The target is a protein-tyrosine-phosphatase from an unclassified *Quinella*; the sequence shown may be one domain of it.

Target sequence: MVKILFVCSGNTGRSPMAQFVMQKLIDDAGLSGKISVASAASKPTEGGKLHEGIAAKLREENIPYGEHTARQITPADYAENNLIICMDAGNVEQVKAIVGGDPDEKISMILDKDIPWDKNGFATTYADILRGCQALLKKLRM

Starting nanobody, the first template, numbered sequentially along the chain: QVQLVETGGGLVQPGGSLRLSCTASGFIFNSRAMTWYRQAPGKQRELVAVINGSSGNANYTDSVRGRFTISRDNTKNMVYLQMNSLKPEDTAVYYCNVLLRESWGQGTQVTVSS

Predicted starting complex, target first:
């Protein structure tokens, strides 16, 4: 399977949303045996849970989600994943520092722009994440 | 510019073996995850295998697991697909590519027929 890791700063909002949105897209396409997704943080609060505003947005959009606990990205994650997809440019720099660079050129942003953490803009955040996940899936199928 | 050339296809009987080769140029090969896809007549192109750049970790679709092996030689900029225990269902054009790249070469035809 192609292994994808989504990363944001805290792993309570943007990156778990990307994980759950991408998982639904994968399942709907019949690709569960070919693509796997997870998420992690560059700078987590230990034990952080899925932000309730994000959970509410996922429910509104009929995106299944499971229990989630924030976790720190590690160098082992770098070795094991084929792609590491960040929400903003700050995430990219933090991940490179944590994992020791990007010799495999596998760290990139989900869009050509930052997806900021905006606790008042979850509709915009969802739309951007959906667009990025759809583009990523299209590349993996083409 | 990226160039990927697939070779090694052919006609083989069921249960036979083939080794596909992919010669890569125009990019930093050692760092990039490489893939094999296949496209059977009338079907969508599908992932077969992926191999990481630095770790060399390989992953396969269920239909080829245990029969196919992806490998790479970073000194020669080559990717390989060793295909054993071939079945008629493996008949397809096989393509190598860089992970996420959307441009494709000519591929190499594999035909498994009795």
């Amino acid at each position: 399977m192609v292994k994808i890791l989504f990363v944001c700063s805290g792993n309570t909002g943007r990156s778990p949303m990307a994980q759950f949105v991408m998982q639904k897209l994968i399942d709907d396409a019949g690709l569960s045996g070919k693509i796997s997704v997870a998420s992690a943080a560059s700078k987590p609060t230990e034990g952080g849970k899925l932000h309730e505003g994000i959970a509410a947005k996922l429910r509104e959009e009929n995106i299944p989600y499971g229990e989630h606990t924030a976790r720190q990205i590690t160098p082992a994650d770098y070795a094991e994943n084929n792609l590491i997809i960040c929400m903003d440019a700050g995430n990219v720099e933090q991940v490179k520092a944590i994992v020791g660079g990007d010799p495999d050129e596998k760290i990139s942003m989900i869009l050509d722009k930052d997806i900021p953490w905006d606790k008042n803009g979850f509709a915009t955040t969802y739309a951007d994440i959906l667009r990025g996940c759809q583009a990523l899936l299209k590349k993996l199928r083409m | 510019q990226v160039q990927l050339v697939e070779t090694g296809g052919g006609l083989v009987q069921p249960g036979g073996s083939l080794r596909l080769s992919c010669t890569a140029s125009g990019f930093i090969f050692n760092s990039r995850a490489m893939t094999w896809y296949r496209q059977a007549p009338g079907k969508q192109r599908e992932l077969v295998a992926v191999i990481n750049g630095s770790s060399g970790n390989a992953n396969y679709t269920d239909s080829v697991r245990g029969r196919f092996t992806i490998s790479r030689d970073n000194t020669k900029n080559m990717v390989y697909l060793q295909m054993n225990s071939l079945k008629p269902e493996d008949t397809a054009v096989y393509y190598c590519n860089v992970l996420l790249r959307e441009s494709w070469g000519q591929g190499t035809q594999v035909t498994v027929s009795s």

All structures here are computed models, and the effects on binding are estimates drawn from them that no experiment has yet tested.

### Candidate 1: positions 50 and 100

Two changes are made together: V to W at position 50 in CDR2, and L to S at position 100 in CDR3. In the template, V50 rests against V2 and N82 of the target, while L100 sits against target residues L83, L136 and L140, a largely greasy patch.

The result is a large predicted loss, and the template stays as it is. The model no longer settles on a reliable placement for the binder, so there are no new contacts to read. Tryptophan is far bulkier than valine, and serine gives up most of leucine's nonpolar surface; either could plausibly be responsible, and the pair cannot be separated here.

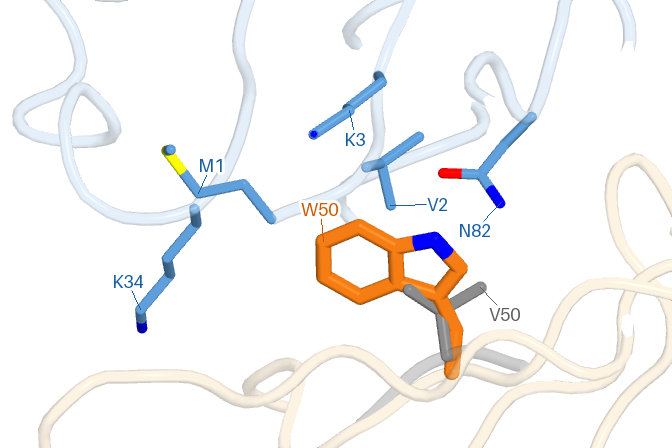
V to W at position 50, near target residues V2, K34 and N82, with the old side chain in gray, the new one in orange and the target's residues in blue. Throughout, dashed lines are the polar contacts of just the one model drawn; a bond that most other predictions lack is treated as absent in the text.

### Candidate 2: position 100

The change is L to F at position 100, on the unchanged template. L100 is the CDR3 leucine that meets L83, L136 and L140 of the target.

Again there is a large predicted loss, and the change is not carried forward. The binder has no dependable modeled position. Phenylalanine is as nonpolar as leucine, so polarity is an unlikely cause; the larger, flat aromatic ring may simply not fit the space that leucine fills.

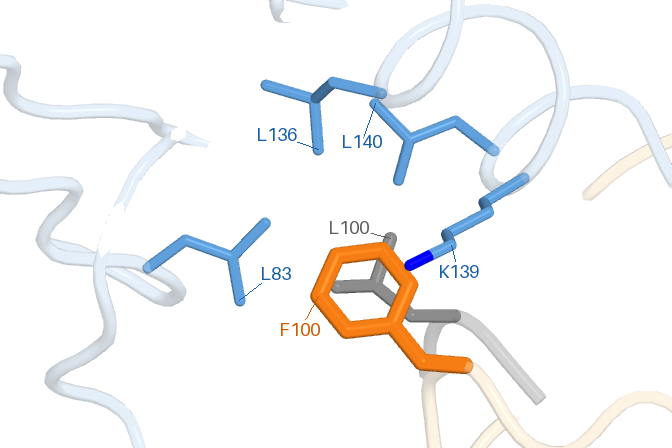
L to F at position 100, beside target residues L83, L136, K139 and L140.

### Candidate 3: position 100

Here L becomes D at position 100, replacing the same contacts with the target's L83, L136 and L140.

The predicted loss is large, and the template is kept. No trustworthy placement emerges from the model. The likely reason is charge: aspartate would bring a negative group to a patch made mostly of leucines, which offer it nothing in return.

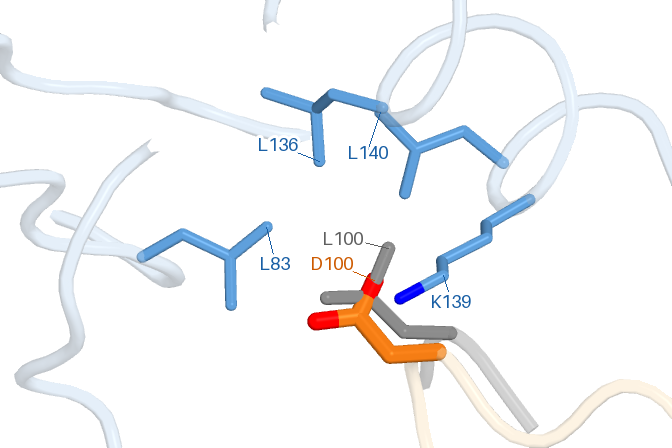
L to D at position 100, beside target residues L83, L136, K139 and L140.

### Candidate 4: position 99

The neighboring CDR3 residue changes from L to W at position 99. In the template, L99 lies against V2, N82 and L83 of the target.

This candidate also shows a large predicted loss and is set aside. The modeled placement is too uncertain to yield contacts. Tryptophan keeps the nonpolar character but is much larger, so crowding is a reasonable inference.

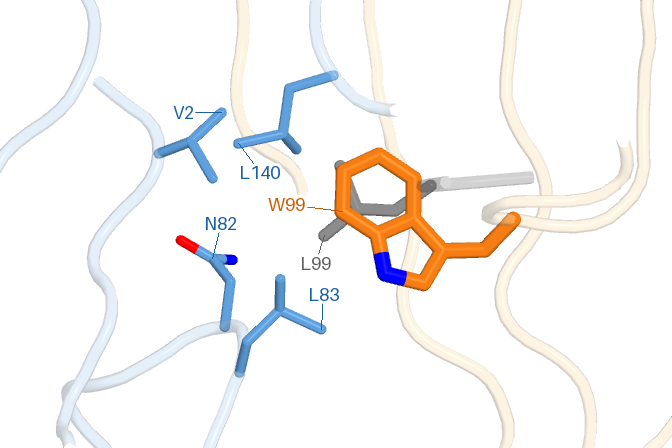
L to W at position 99, near target residues V2, N82, L83 and L140.

### Candidate 5: position 54

The change is S to Y at position 54 in CDR2. S54 hydrogen-bonds to the target's D104 twice over, once through its backbone and once through its side chain.

This time there is a plain predicted gain, and Y54 enters the template. The backbone hydrogen bond to D104 remains, the side-chain one goes, and the tyrosine now lies against the target's P103. Elsewhere, the binder's S55 gains a hydrogen bond to D104, N59 gains one to N82, and E102 comes to rest on M142. The gain probably reflects the broad aromatic side chain covering the proline, which serine is too small to do.

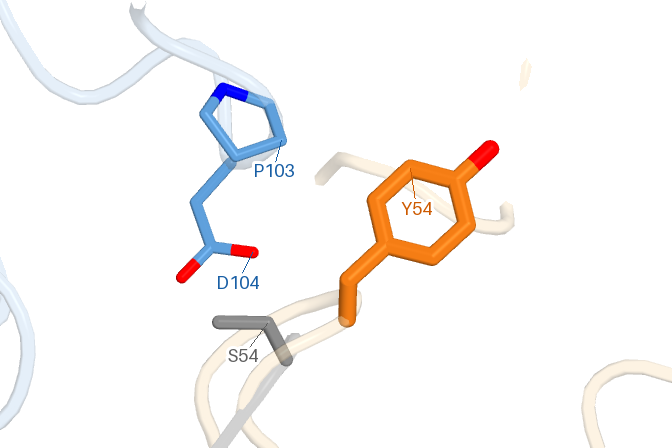
S to Y at position 54, facing target residues P103 and D104.

### Candidate 6: position 33

A becomes V at position 33 in CDR1. In the template, A33 has no lasting contact with the target.

The outcome is essentially neutral, and the template does not change. V33 reaches the target's K106, G53 of the binder gains a backbone hydrogen bond to D104, and N57 settles against A79. In exchange, three of the binder's packing contacts disappear: S31 on D104, R32 on E105 and N59 on M1. These gains and losses may roughly cancel.

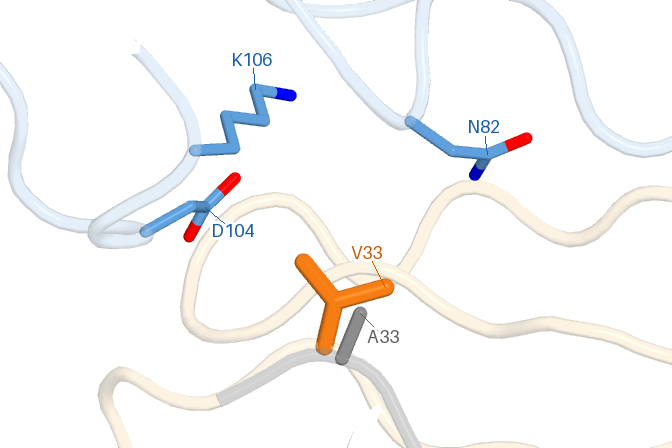
A to V at position 33, near target residues N82, D104 and K106.

### Candidate 7: positions 54 and 57

Two CDR2 changes come together: Y to D at position 54 and N to S at position 57. Y54 covers the target's P103 and hydrogen-bonds to D104 through its backbone; N57 uses its side chain to hydrogen-bond to the backbone of A79.

A plain predicted loss follows, and neither change is kept. D54 retains both of tyrosine's contacts, and S57 retains the bond to A79, but S31 no longer packs against D104. The new aspartate also sits close to D104, and two negative charges side by side may carry a cost. Because position 57 changes as well, that explanation is tentative.

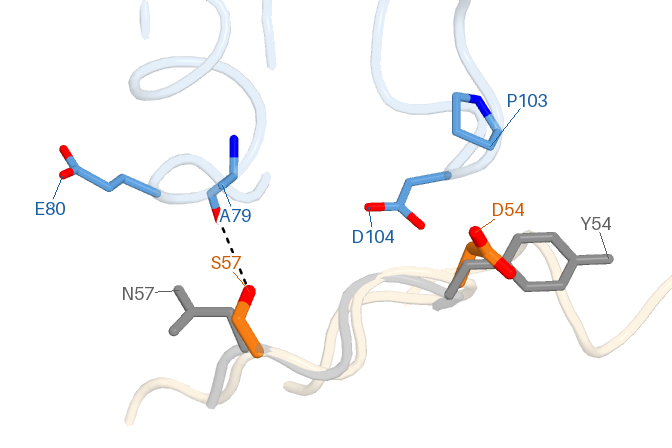
Y to D at position 54 and N to S at position 57, near target residues A79, E80, P103 and D104.

### Candidate 8: position 54

Now Y becomes R at position 54, where the template's tyrosine lies on P103 and bonds to D104 through its backbone.

The prediction is a plain loss, so Y54 stays. Arginine keeps both listed contacts. Its positive charge might be expected to suit the negative D104, yet no salt bridge appears in the model. The contacts do not explain the loss.

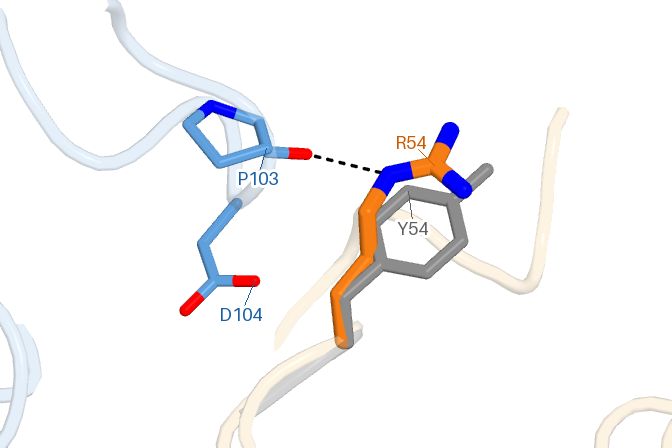
Y to R at position 54, near target residues P103 and D104.

### Candidate 9: position 50

V changes to M at position 50, the CDR2 residue that rests on the target's V2 and N82.

A large predicted loss results, and valine is retained. The model offers no reliable placement. Methionine is nonpolar too, but longer and more flexible, which suggests that the space around this position is tight.

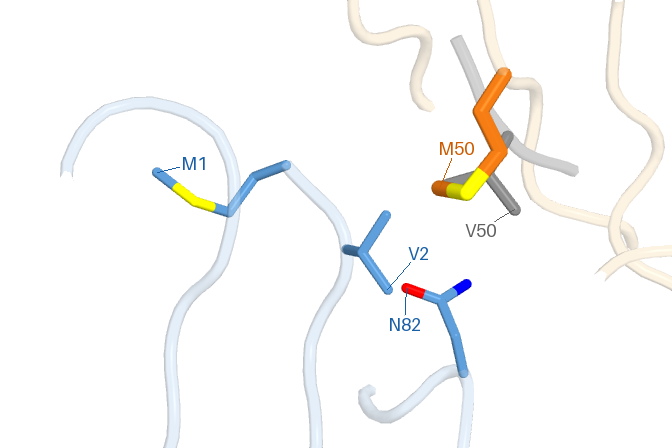
V to M at position 50, near target residues M1, V2 and N82.

### Candidate 10: position 50

A smaller step is V to I at the same position, again replacing a valine in contact with V2 and N82 of the target.

The candidate shows a plain predicted loss, and the template is unchanged. I50 touches the same two target residues, so the contact list alone does not account for the result. Isoleucine is only one carbon larger than valine, and a snug fit around position 50 would be consistent with the drop.

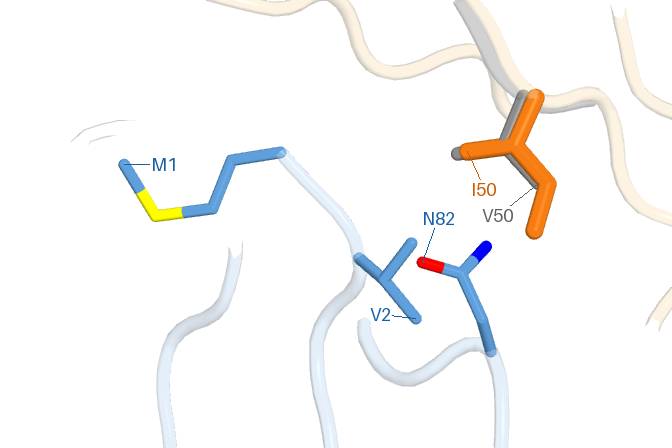
V to I at position 50, near target residues M1, V2 and N82.

### Candidate 11: positions 32 and 101

The changes are R to K at position 32 in CDR1 and R to S at position 101 in CDR3. R32 packs against the target's E105, while R101 makes no lasting contact.

There is no meaningful predicted difference, and the template carries on. K32 forms a salt bridge with E105, and S101 touches nothing steadily. Meanwhile, R45 of the binder loses its hydrogen bond to the backbone of M142, and E102 loses its packing on K139. Both arginine and lysine are positively charged, which fits a position facing a glutamate.

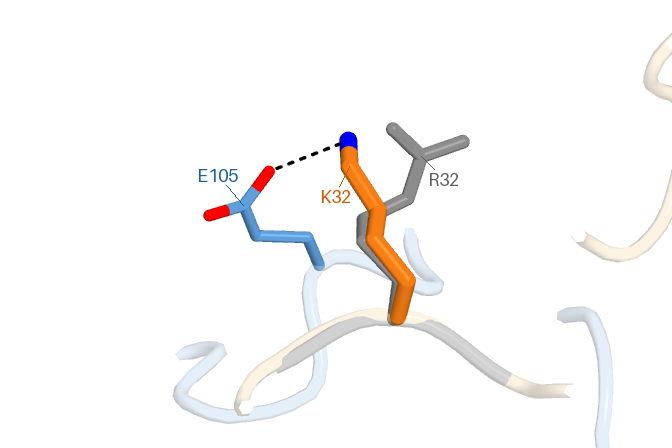
R to K at position 32, facing target residue E105.

### Candidate 12: position 53

G becomes K at position 53 in CDR2. The glycine only grazes the target's D104.

The predicted loss is large, and glycine stays. K53 makes no more than glancing contact with P103, D104 and E105, and two packing contacts from CDR1 vanish: S31 on D104 and R32 on E105. Although lysine's charge is opposite to that of the two acidic residues, its long side chain may disturb the neighboring loop more than it helps.

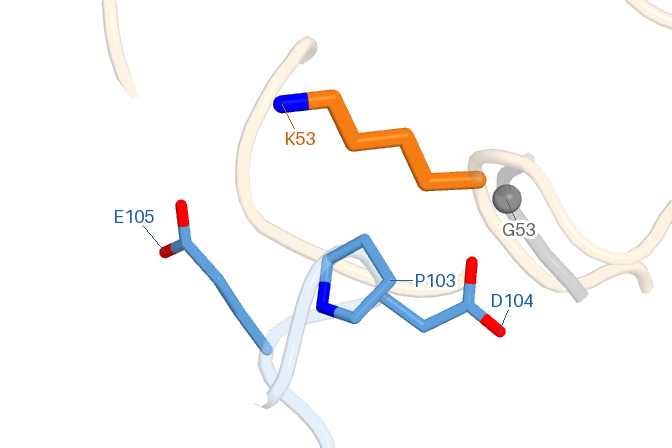
G to K at position 53, near target residues P103, D104 and E105.

### Candidate 13: positions 54 and 100

This candidate combines Y to V at position 54 with L to M at position 100. Y54 covers P103 and makes its backbone bond to D104; L100 now packs on K139 of the target as well as L83, L136 and L140.

The outcome is a plain predicted loss, and the template is kept. Both new residues reproduce the listed contacts of the old ones, so the contacts do not show what is lost. Valine has less surface than tyrosine, and methionine is more flexible than leucine, but the two effects cannot be told apart.

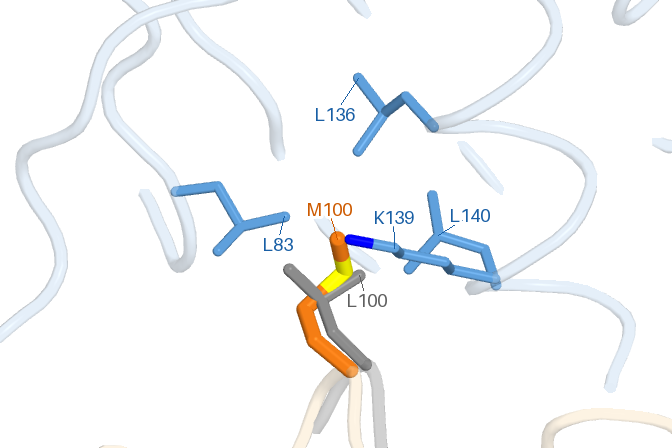
L to M at position 100, beside target residues L83, L136, K139 and L140.

### Candidate 14: positions 28 and 59

I changes to T at position 28 in CDR1, and N to G at position 59 in CDR2. I28 has no steady contact with the target. N59 packs on M1 and K3 and hydrogen-bonds to N82.

A plain predicted gain follows, and both changes join the template. The contacts would not have suggested it: T28 merely grazes E105, G59 merely grazes M1, and R45 of the binder loses its hydrogen bond to the backbone of M142. The reason remains open, as does the share owed to each change.

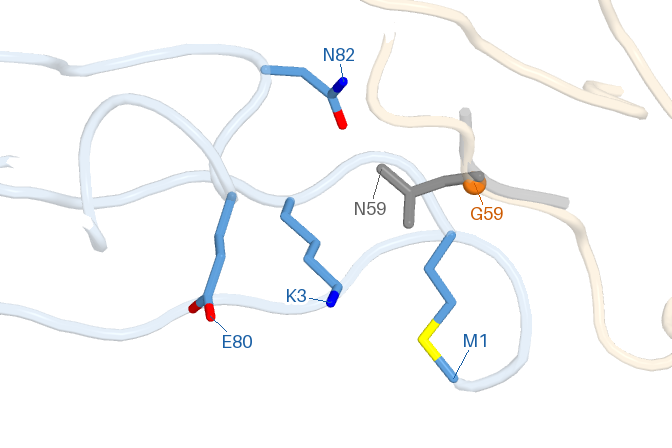
N to G at position 59, near target residues M1, K3, E80 and N82.

### Candidate 15: positions 31 and 32

Two adjacent CDR1 residues both become leucine: S to L at position 31 and R to L at position 32. S31 packs on the target's D104 and E105 and hydrogen-bonds to E105; R32 packs on E105.

The prediction is a large loss, and the template stands. The binder's placement is no longer dependable. Leucine can neither hydrogen-bond through its side chain nor carry a positive charge, so the pair is probably a poor match for two acidic residues.

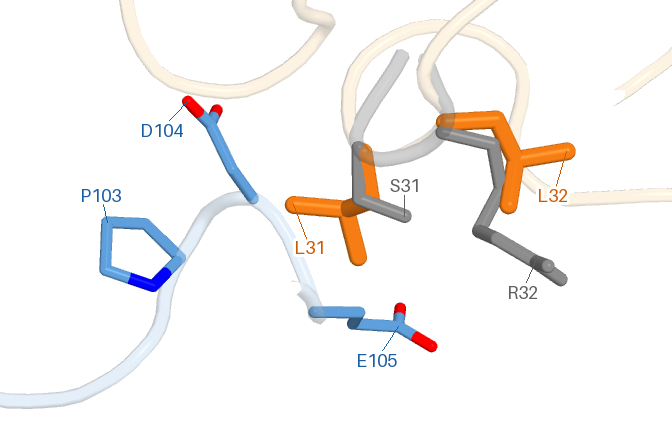
S to L at position 31 and R to L at position 32, near target residues P103, D104 and E105.

### Candidate 16: positions 33 and 54

The changes are A to V at position 33 and Y to D at position 54. A33 has no steady contact with the target; Y54 lies on P103 and bonds to D104 through its backbone.

The pair brings a plain predicted gain and is adopted. V33 packs on K106, and D54 keeps both of tyrosine's contacts. R32 gains a salt bridge with E105, G53 a backbone hydrogen bond to D104, and S55 a hydrogen bond to the backbone of A79. On the other side of the ledger, S31 loses its contacts with E105, and S55 its bond to D104. The added bonds may outweigh the lost ones. Aspartate at position 54 accompanied a loss in candidate 7, but with a different partner and an earlier template, so its effect seems to depend on context.

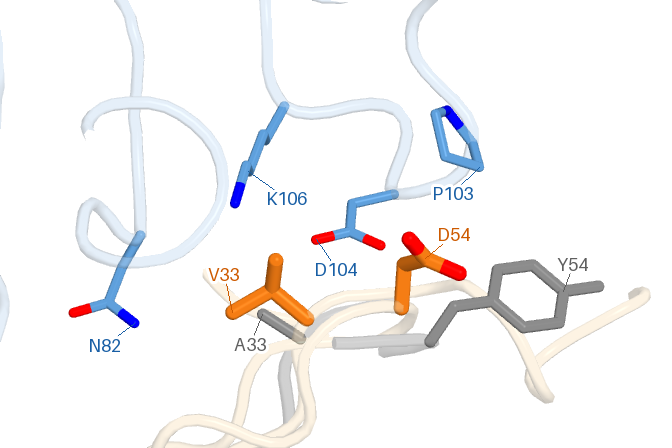
A to V at position 33 and Y to D at position 54, near target residues N82, P103, D104 and K106.

### The best design

The best design overall is the template as it stands after candidate 16. It differs from the starting nanobody by I28T, A33V, S54D and N59G, and shows a large predicted gain over it.

Final nanobody sequence: QVQLVETGGGLVQPGGSLRLSCTASGFTFNSRVMTWYRQAPGKQRELVAVINGDSGNAGYTDSVRGRFTISRDNTKNMVYLQMNSLKPEDTAVYYCNVLLRESWGQGTQVTVSS

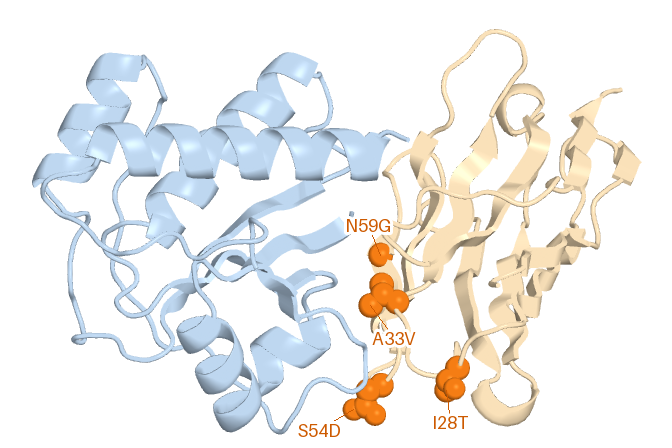
The whole final complex, with the target in pale blue, the binder in pale orange and the side chains that differ from the start as orange spheres.

### What this target wants from a binder

The predictions favor a compact nonpolar core. Valine at position 50 suits V2 and N82 of the target; isoleucine, methionine and a tryptophan tested alongside another change all fare worse. Leucine at position 100 suits the patch of L83, L136, K139 and L140, where phenylalanine and aspartate each bring a large loss. Leucine at position 99 also looks worth keeping, since tryptophan fails there.

Around the acidic pair D104 and E105, the predictions favor a positive residue at position 32, either arginine or lysine, and disfavor leucines at 31 and 32 together. Glycine suits position 53, where lysine is costly despite its favorable charge.

Position 54 is subtler. Tyrosine improves on serine, and aspartate does well when paired with valine at 33, though not with serine at 57. Valine at 33 is neutral by itself. The benefit of threonine at 28 with glycine at 59 is known only for the pair.

In short, the things to avoid are extra bulk at 50 and 99, charge or an aromatic ring at 100, and a long side chain at 53.